A Minibinder for the Chaperone SecB

The target is SecB from the Pasteurellaceae, a bacterial chaperone that keeps proteins unfolded for export. Its site combines a largely nonpolar helical surface, a strand near the N-terminus and adjoining loops. The binder has 65 residues and presents two helices to this site.

Target sequence: MKLFLEATNVIDLQISNEEIDNIFEYEPNIIDNRTFSIHFIFAHSHKDGISIKVKYQAIFKTEDDIDNSLLDNPFLHVNAPAIAYPFLRAYIANILLMSGYDPLMLPSINFDAEWKKRNHIQSK

Starting binder: HKKTKEESLEELEEIKRVLEEDKEGYLEAAKKMGIEKEESVKRRRDKLDFYISVIEEAIRRVEAQ

Structure prediction before any mutation:
């Protein structure tokens, strides 16, 4: 199935002096029969006494019709996040630099392994 | 402990290398899907090029210190 990454949007950005828990989460959502999104939440306490939190949306269009049955498919939980993640990674490094801080390089992620962990624990 | 100029350049160069590899991986995935000529792929490539250019500017500023 062909995927078109149509948009990468920053939904929320917070840089503050508060310590926060580190978070990395993502969740797919079906929007219509040709469109789905991956929403990432990233939070990190960076050195130099600042913390960053980002909500990031990747919007995908598909060539074929999709429905909610795709939500159980690795395609949405592995392949699509893997396509979008480089854009989030680049954004985080950039926005920290542009904000006057040392950049942070997000690590490589094995999305297949992440999906398997989440699948053993019910999402809530 | 403050980073030296050399340490800062190494870190930025590594970030640049990773972003360039990410760009190559994205374009290769688009080619395997047969969409490499689509406008969405061109827009995403341009976005990755922009992000890389920000890192390149940061490197130039450190070199000028």
């Amino acid at each position: 199935m062909k995927l078109f990454l149509e948009a990468t949007n920053v939904i929320d950005l917070q840089i503050s002096n508060e310590e926060i828990d580190n978070i990395f989460e993502y969740e797919p959502n079906i929007i219509d029969n040709r469109t789905f999104s991956i929403h990432f939440i990233f939070a990190h306490s960076h050195k130099d006494g600042i913390s960053i939190k980002v909500k990031y949306q990747a919007i995908f269009k598909t060539e074929d019709d999709i429905d909610n049955s795709l939500l159980d498919n690795p395609f949405l939980h592995v392949n699509a996040p893997a396509i979008a993640y480089p854009f989030l990674r680049a954004y985080i490094a950039n926005i920290l630099l542009m904000s006057g801080y040392d950049p942070l390089m997000l690590p490589s992620i094995n999305f297949d392994a992440e999906w398997k962990k989440r699948n053993h624990i019910q999402s809530k | 402990h403050k980073k030296t100029k050399e340490e800062s350049l190494e870190e930025l160069e590594e970030i640049k290398r990773v972003l360039e590899e990410d760009k190559e991986g994205y374009l290769e995935a688009a080619k395997k899907m047969g969409i490499e000529k689509e406008e969405s792929v061109k827009r995403r490539r341009d976005k990755l090029d922009f992000y890389i250019s920000v890192i390149e500017e940061a490197i130039r500023r450190v070199e000028a210190q």

Every structure and binding change described here is computed, not measured. Each design puts one mutation into the working design, the best sequence so far, and is compared with it.

The model predicts that mutating isoleucine 15 to arginine greatly weakens the interface, and the mutation is dropped. In the binder's first helix, Ile15 rests against the target's Pro103 and Met105. With arginine, no reliable bound arrangement emerges. A long, charged side chain probably suits this nonpolar patch poorly.

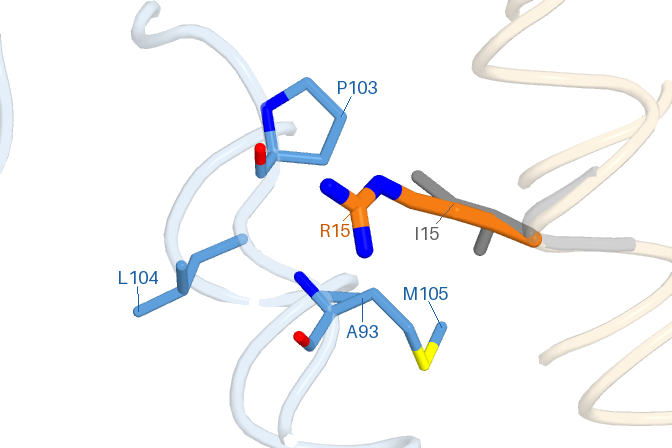
Isoleucine 15 to arginine, overlaid on the earlier pose near target Ala93, Pro103, Leu104 and Met105, with the old side chain gray, the new one orange and target residues blue. In every panel, a dashed line is a polar contact in that particular model; the text follows the consensus of the predictions, so the two can differ.

Changing tyrosine 26 to phenylalanine raises the predicted affinity, and this becomes the working design. Both rings, on the first helix, lie against the target's Ile83 and Phe87, so the contacts alone do not explain the gain. Plausibly, removing the hydroxyl avoids the cost of drawing a polar group out of water into oily surroundings.

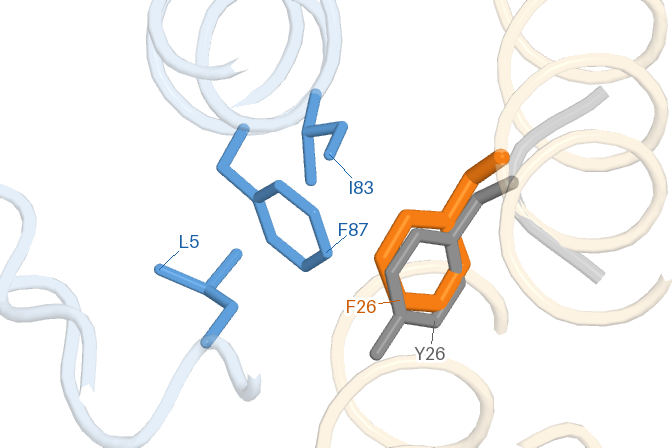
Tyrosine 26 to phenylalanine, with target Leu5, Ile83 and Phe87.

Against the working design, the isoleucine 15 to glycine variant is predicted to bind far more weakly and is set aside. Again the model cannot place the binder with confidence. Glycine leaves nothing to cover the target's Pro103 and Met105, and it tends to destabilize helices. Together with arginine, it suggests that the position needs nonpolar bulk.

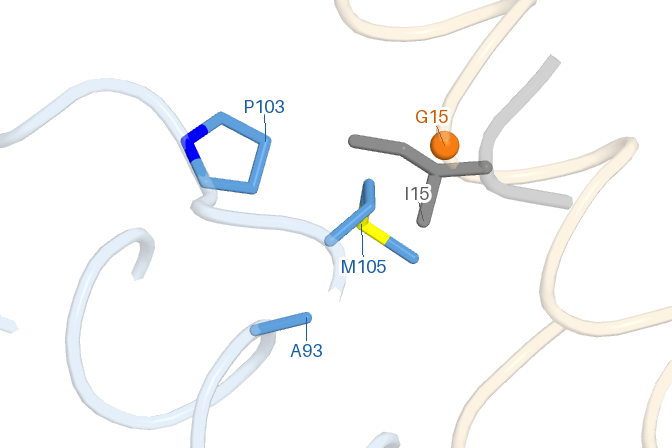
Isoleucine 15 to glycine, with target Ala93, Pro103 and Met105.

Mutating arginine 44 to methionine makes a stronger predicted binder, and the mutation joins Phe26 in the working design. From the second helix, Arg44 touches the target's Leu5 and Phe87 and hydrogen-bonds to its Glu6 backbone. Methionine keeps the nonpolar contacts and adds the target's Ala7, while the binder's Arg43 takes over the backbone bond. The likely benefit is a flexible, uncharged chain in a hydrophobic spot, with the polar partner still satisfied.

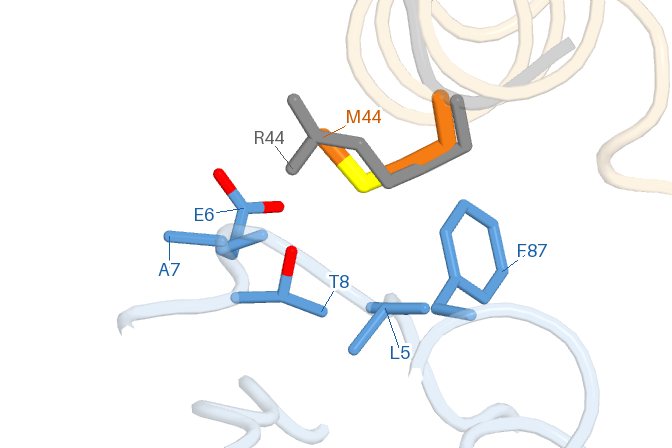
Arginine 44 to methionine, with target Leu5, Glu6, Ala7, Thr8 and Phe87.

The glutamate 11 to asparagine mutation leaves predicted affinity about the same and is not kept. Glu11, in the first helix, touches the target's Pro103 and sits near the like-charged Asp102. Asparagine removes that apparent repulsion and hydrogen-bonds to the Pro103 backbone, while the binder's Leu19 reaches target Met105. These seemingly favorable changes bring no clear gain.

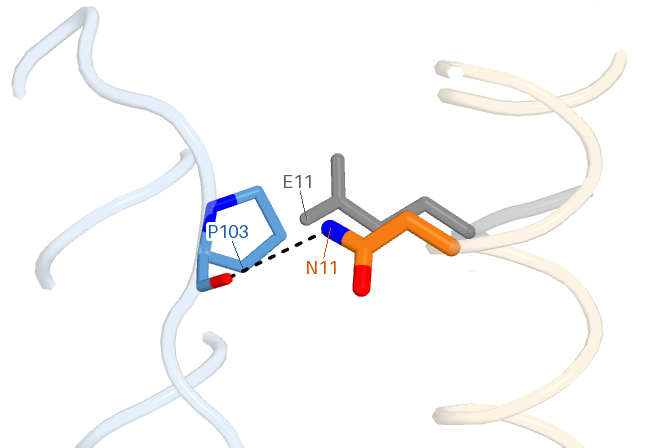
Glutamate 11 to asparagine, with target Pro103.

According to the model, histidine 1 to aspartate leaves the interface essentially intact, and the working design stands. Neither residue, at the binder's N-terminal tip, makes lasting contact with the target, so the new negative charge has no evident partner.

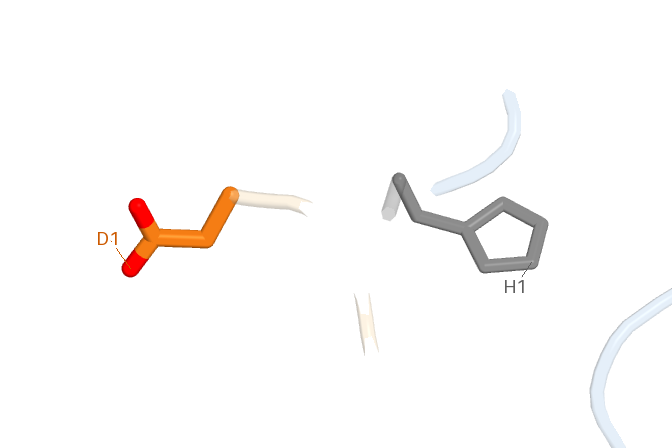
Histidine 1 to aspartate, with the old binder overlaid on the new pose and no target residue near enough to draw.

Changing glutamate 38 to lysine keeps predicted affinity roughly level, so glutamate stays. In the loop between the binder's helices, either residue leans on the target's Phe4. Nearby, the binder's Phe26 and Ser40 pick up target Leu5 and Glu6, and its Ile35 leaves target Lys2. Tolerance of a charge reversal suggests that charge contributes little here.

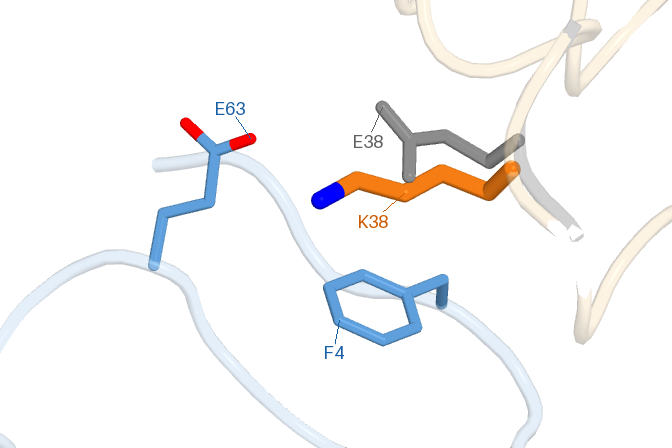
Glutamate 38 to lysine, with target Phe4 and Glu63.

The glutamate 38 to alanine variant and the working design are expected to bind about equally, and the mutation is not adopted. Even a methyl group reaches the target's Phe4, while the binder's Ser40 and Met44 add contacts with target Glu6 and Thr8. A long side chain appears unnecessary.

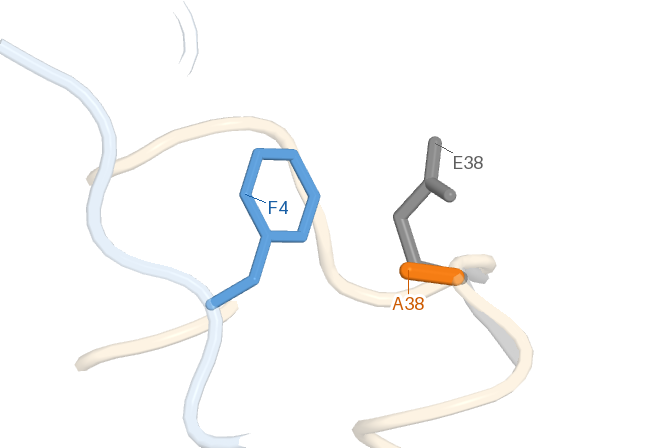
Glutamate 38 to alanine, with target Phe4.

Mutating leucine 48 to glutamine yields a binder of similar predicted strength, and leucine is retained. Both side chains reach from the second helix to the target's Phe87, and the binder's Tyr51 shifts its contact from target Tyr91 to Phe87. Glutamine's methylene groups may stand in adequately for leucine against the ring.

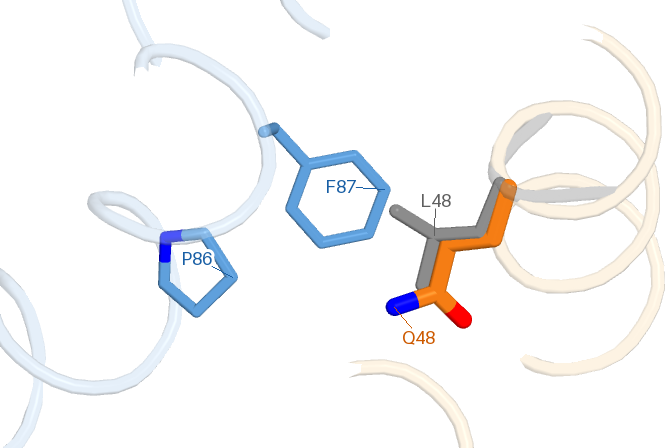
Leucine 48 to glutamine, with target Pro86 and Phe87.

The leucine 19 to arginine mutation compromises predicted affinity and is discarded. Leu19, in the first helix, covers the target's Ala90. Arginine keeps that contact and adds hydrogen bonds to the Ala90 backbone and to target Asn94. However, the binder's Val18 loses target Met105, and its Tyr51 trades Tyr91 for Phe87. The new bonds probably fail to repay the cost of putting a charge among nonpolar neighbors.

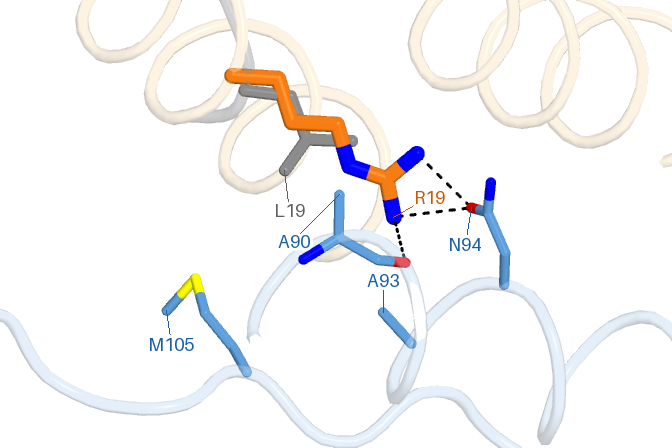
Leucine 19 to arginine, with target Ala90, Ala93, Asn94 and Met105.

The model finds that lysine 47 to valine leaves the interface about as strong, and the mutation is not carried forward. Lys47, in the second helix, hydrogen-bonds to the side chain and backbone of the target's Thr8 and touches its Phe87. Valine keeps only the Phe87 contact. The lost bonds seem to be worth little, perhaps because water can replace them.

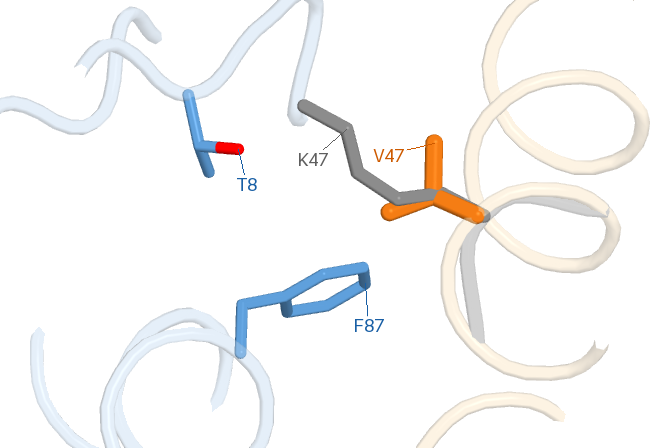
Lysine 47 to valine, with target Thr8 and Phe87.

Changing histidine 1 to asparagine has little effect on computed affinity, so histidine remains. The neutral amide, like histidine, finds no stable partner on the target. A contact appears elsewhere, between binder Ser40 and target Glu6, without evident benefit.

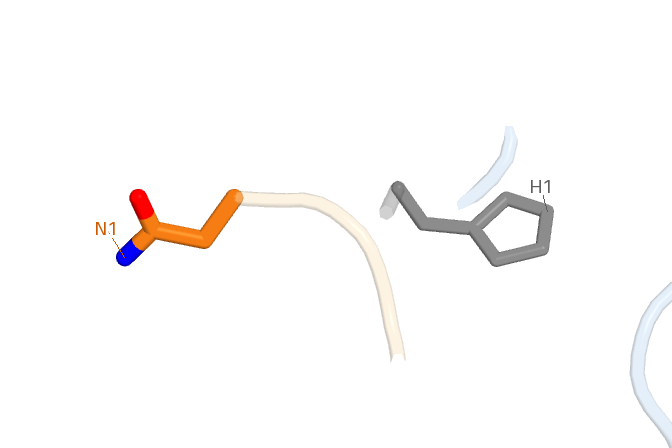
Histidine 1 to asparagine, with the old binder overlaid on the new pose and no target residue within drawing range.

Compared with the working design, the histidine 1 to arginine variant is predicted to bind much the same and is left behind. Arginine also stays free of the target. Negative, neutral and positive replacements behave alike, as expected of a position outside the interface.

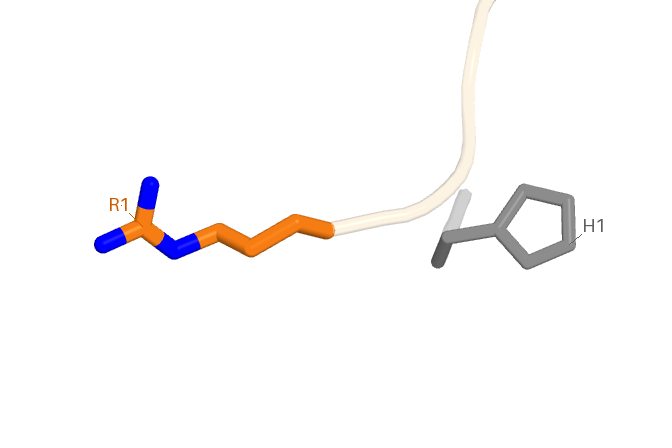
Histidine 1 to arginine, with the old binder overlaid on the new pose and no target residue close enough to show.

Mutating aspartate 22 to threonine leaves a far weaker predicted binder, and aspartate is kept. Asp22, in the first helix, touches the target's Pro86 and forms a salt bridge with its Arg89. Threonine touches Pro86 and Phe87 but cannot supply the countercharge. The binder's Phe26 also exchanges target Ile83 for Leu5, and its Met33 loses target Leu3. The salt bridge may therefore both attract the target and keep the helix aligned.

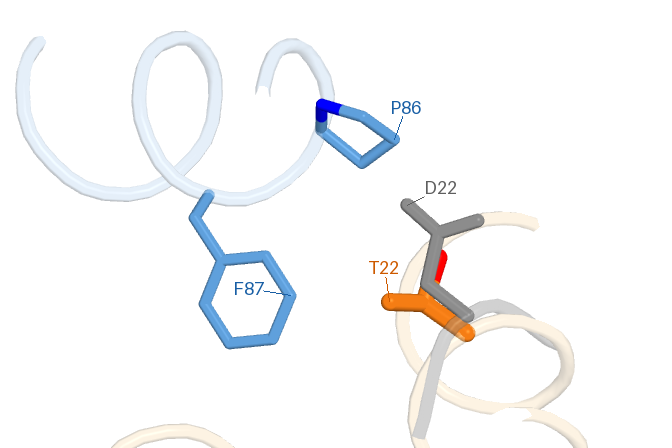
Aspartate 22 to threonine, with the old binder overlaid on the new pose beside target Pro86 and Phe87.

The lysine 3 to proline mutation largely spares predicted affinity, and the working design is unchanged. Lys3, in the binder's N-terminal loop, forms a salt bridge with the target's Asp102, whereas proline has no persistent contact. Unlike the bridge from binder Asp22, this one appears dispensable, possibly because it lies on a mobile, exposed end.

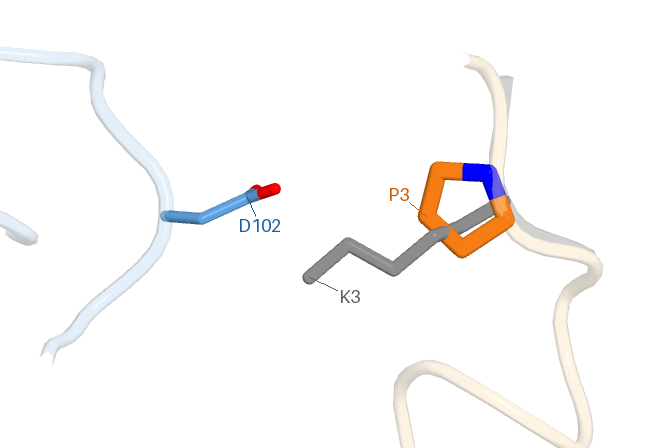
Lysine 3 to proline, with target Asp102.

In the model, glutamate 38 to valine leaves interface strength nearly unchanged, and the mutation is not taken up. Valine still meets the target's Phe4. The binder's Ser40 gains a hydrogen bond to target Glu6, while its Met33 and Ile35 lose target Leu3 and Lys2. As with lysine and alanine, nearby contacts rearrange with no clear net effect.

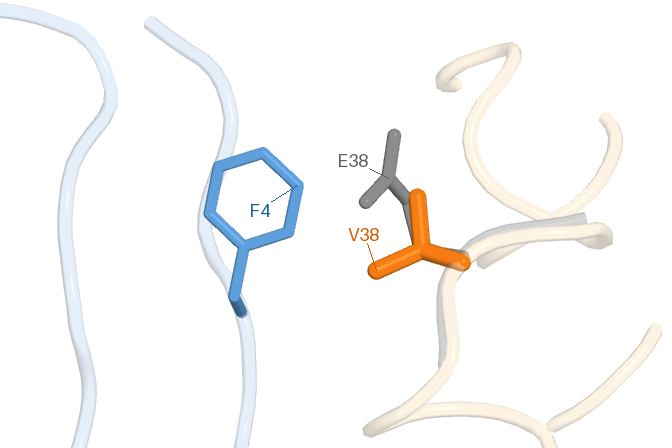
Glutamate 38 to valine, with target Phe4.

The best design overall carries tyrosine 26 to phenylalanine and arginine 44 to methionine. Its interface is modeled with confidence, and it is predicted to bind far better than the starting binder.

Final binder: HKKTKEESLEELEEIKRVLEEDKEGFLEAAKKMGIEKEESVKRMRDKLDFYISVIEEAIRRVEAQ

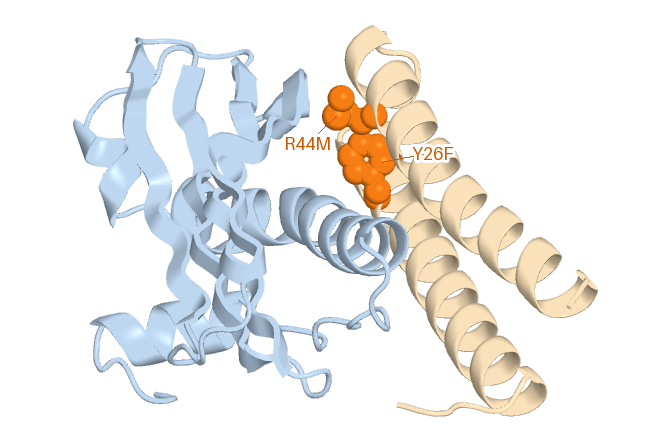
The whole final complex, with the target pale blue, the binder pale orange and the side chains that differ from the start as orange spheres.

The predictions favor a binder that meets SecB's nonpolar surface with nonpolar side chains. Binder position 15 calls for hydrophobic bulk, such as isoleucine, against target Pro103 and Met105, and position 19 prefers leucine to arginine over target Ala90. Around the target's Phe87, phenylalanine is favored at binder position 26 and methionine at 44, with binder Arg43 bonding to the target's Glu6 backbone. The charge that appears most important is binder Asp22, opposite target Arg89.

Binder positions 1, 3, 11, 38, 47 and 48 tolerate the replacements tried, though none brings a clear gain. The predictions argue against arginine or glycine at position 15, against giving up the aspartate at 22, and against bringing a charge into the hydrophobic contact at 19, even when it makes extra hydrogen bonds.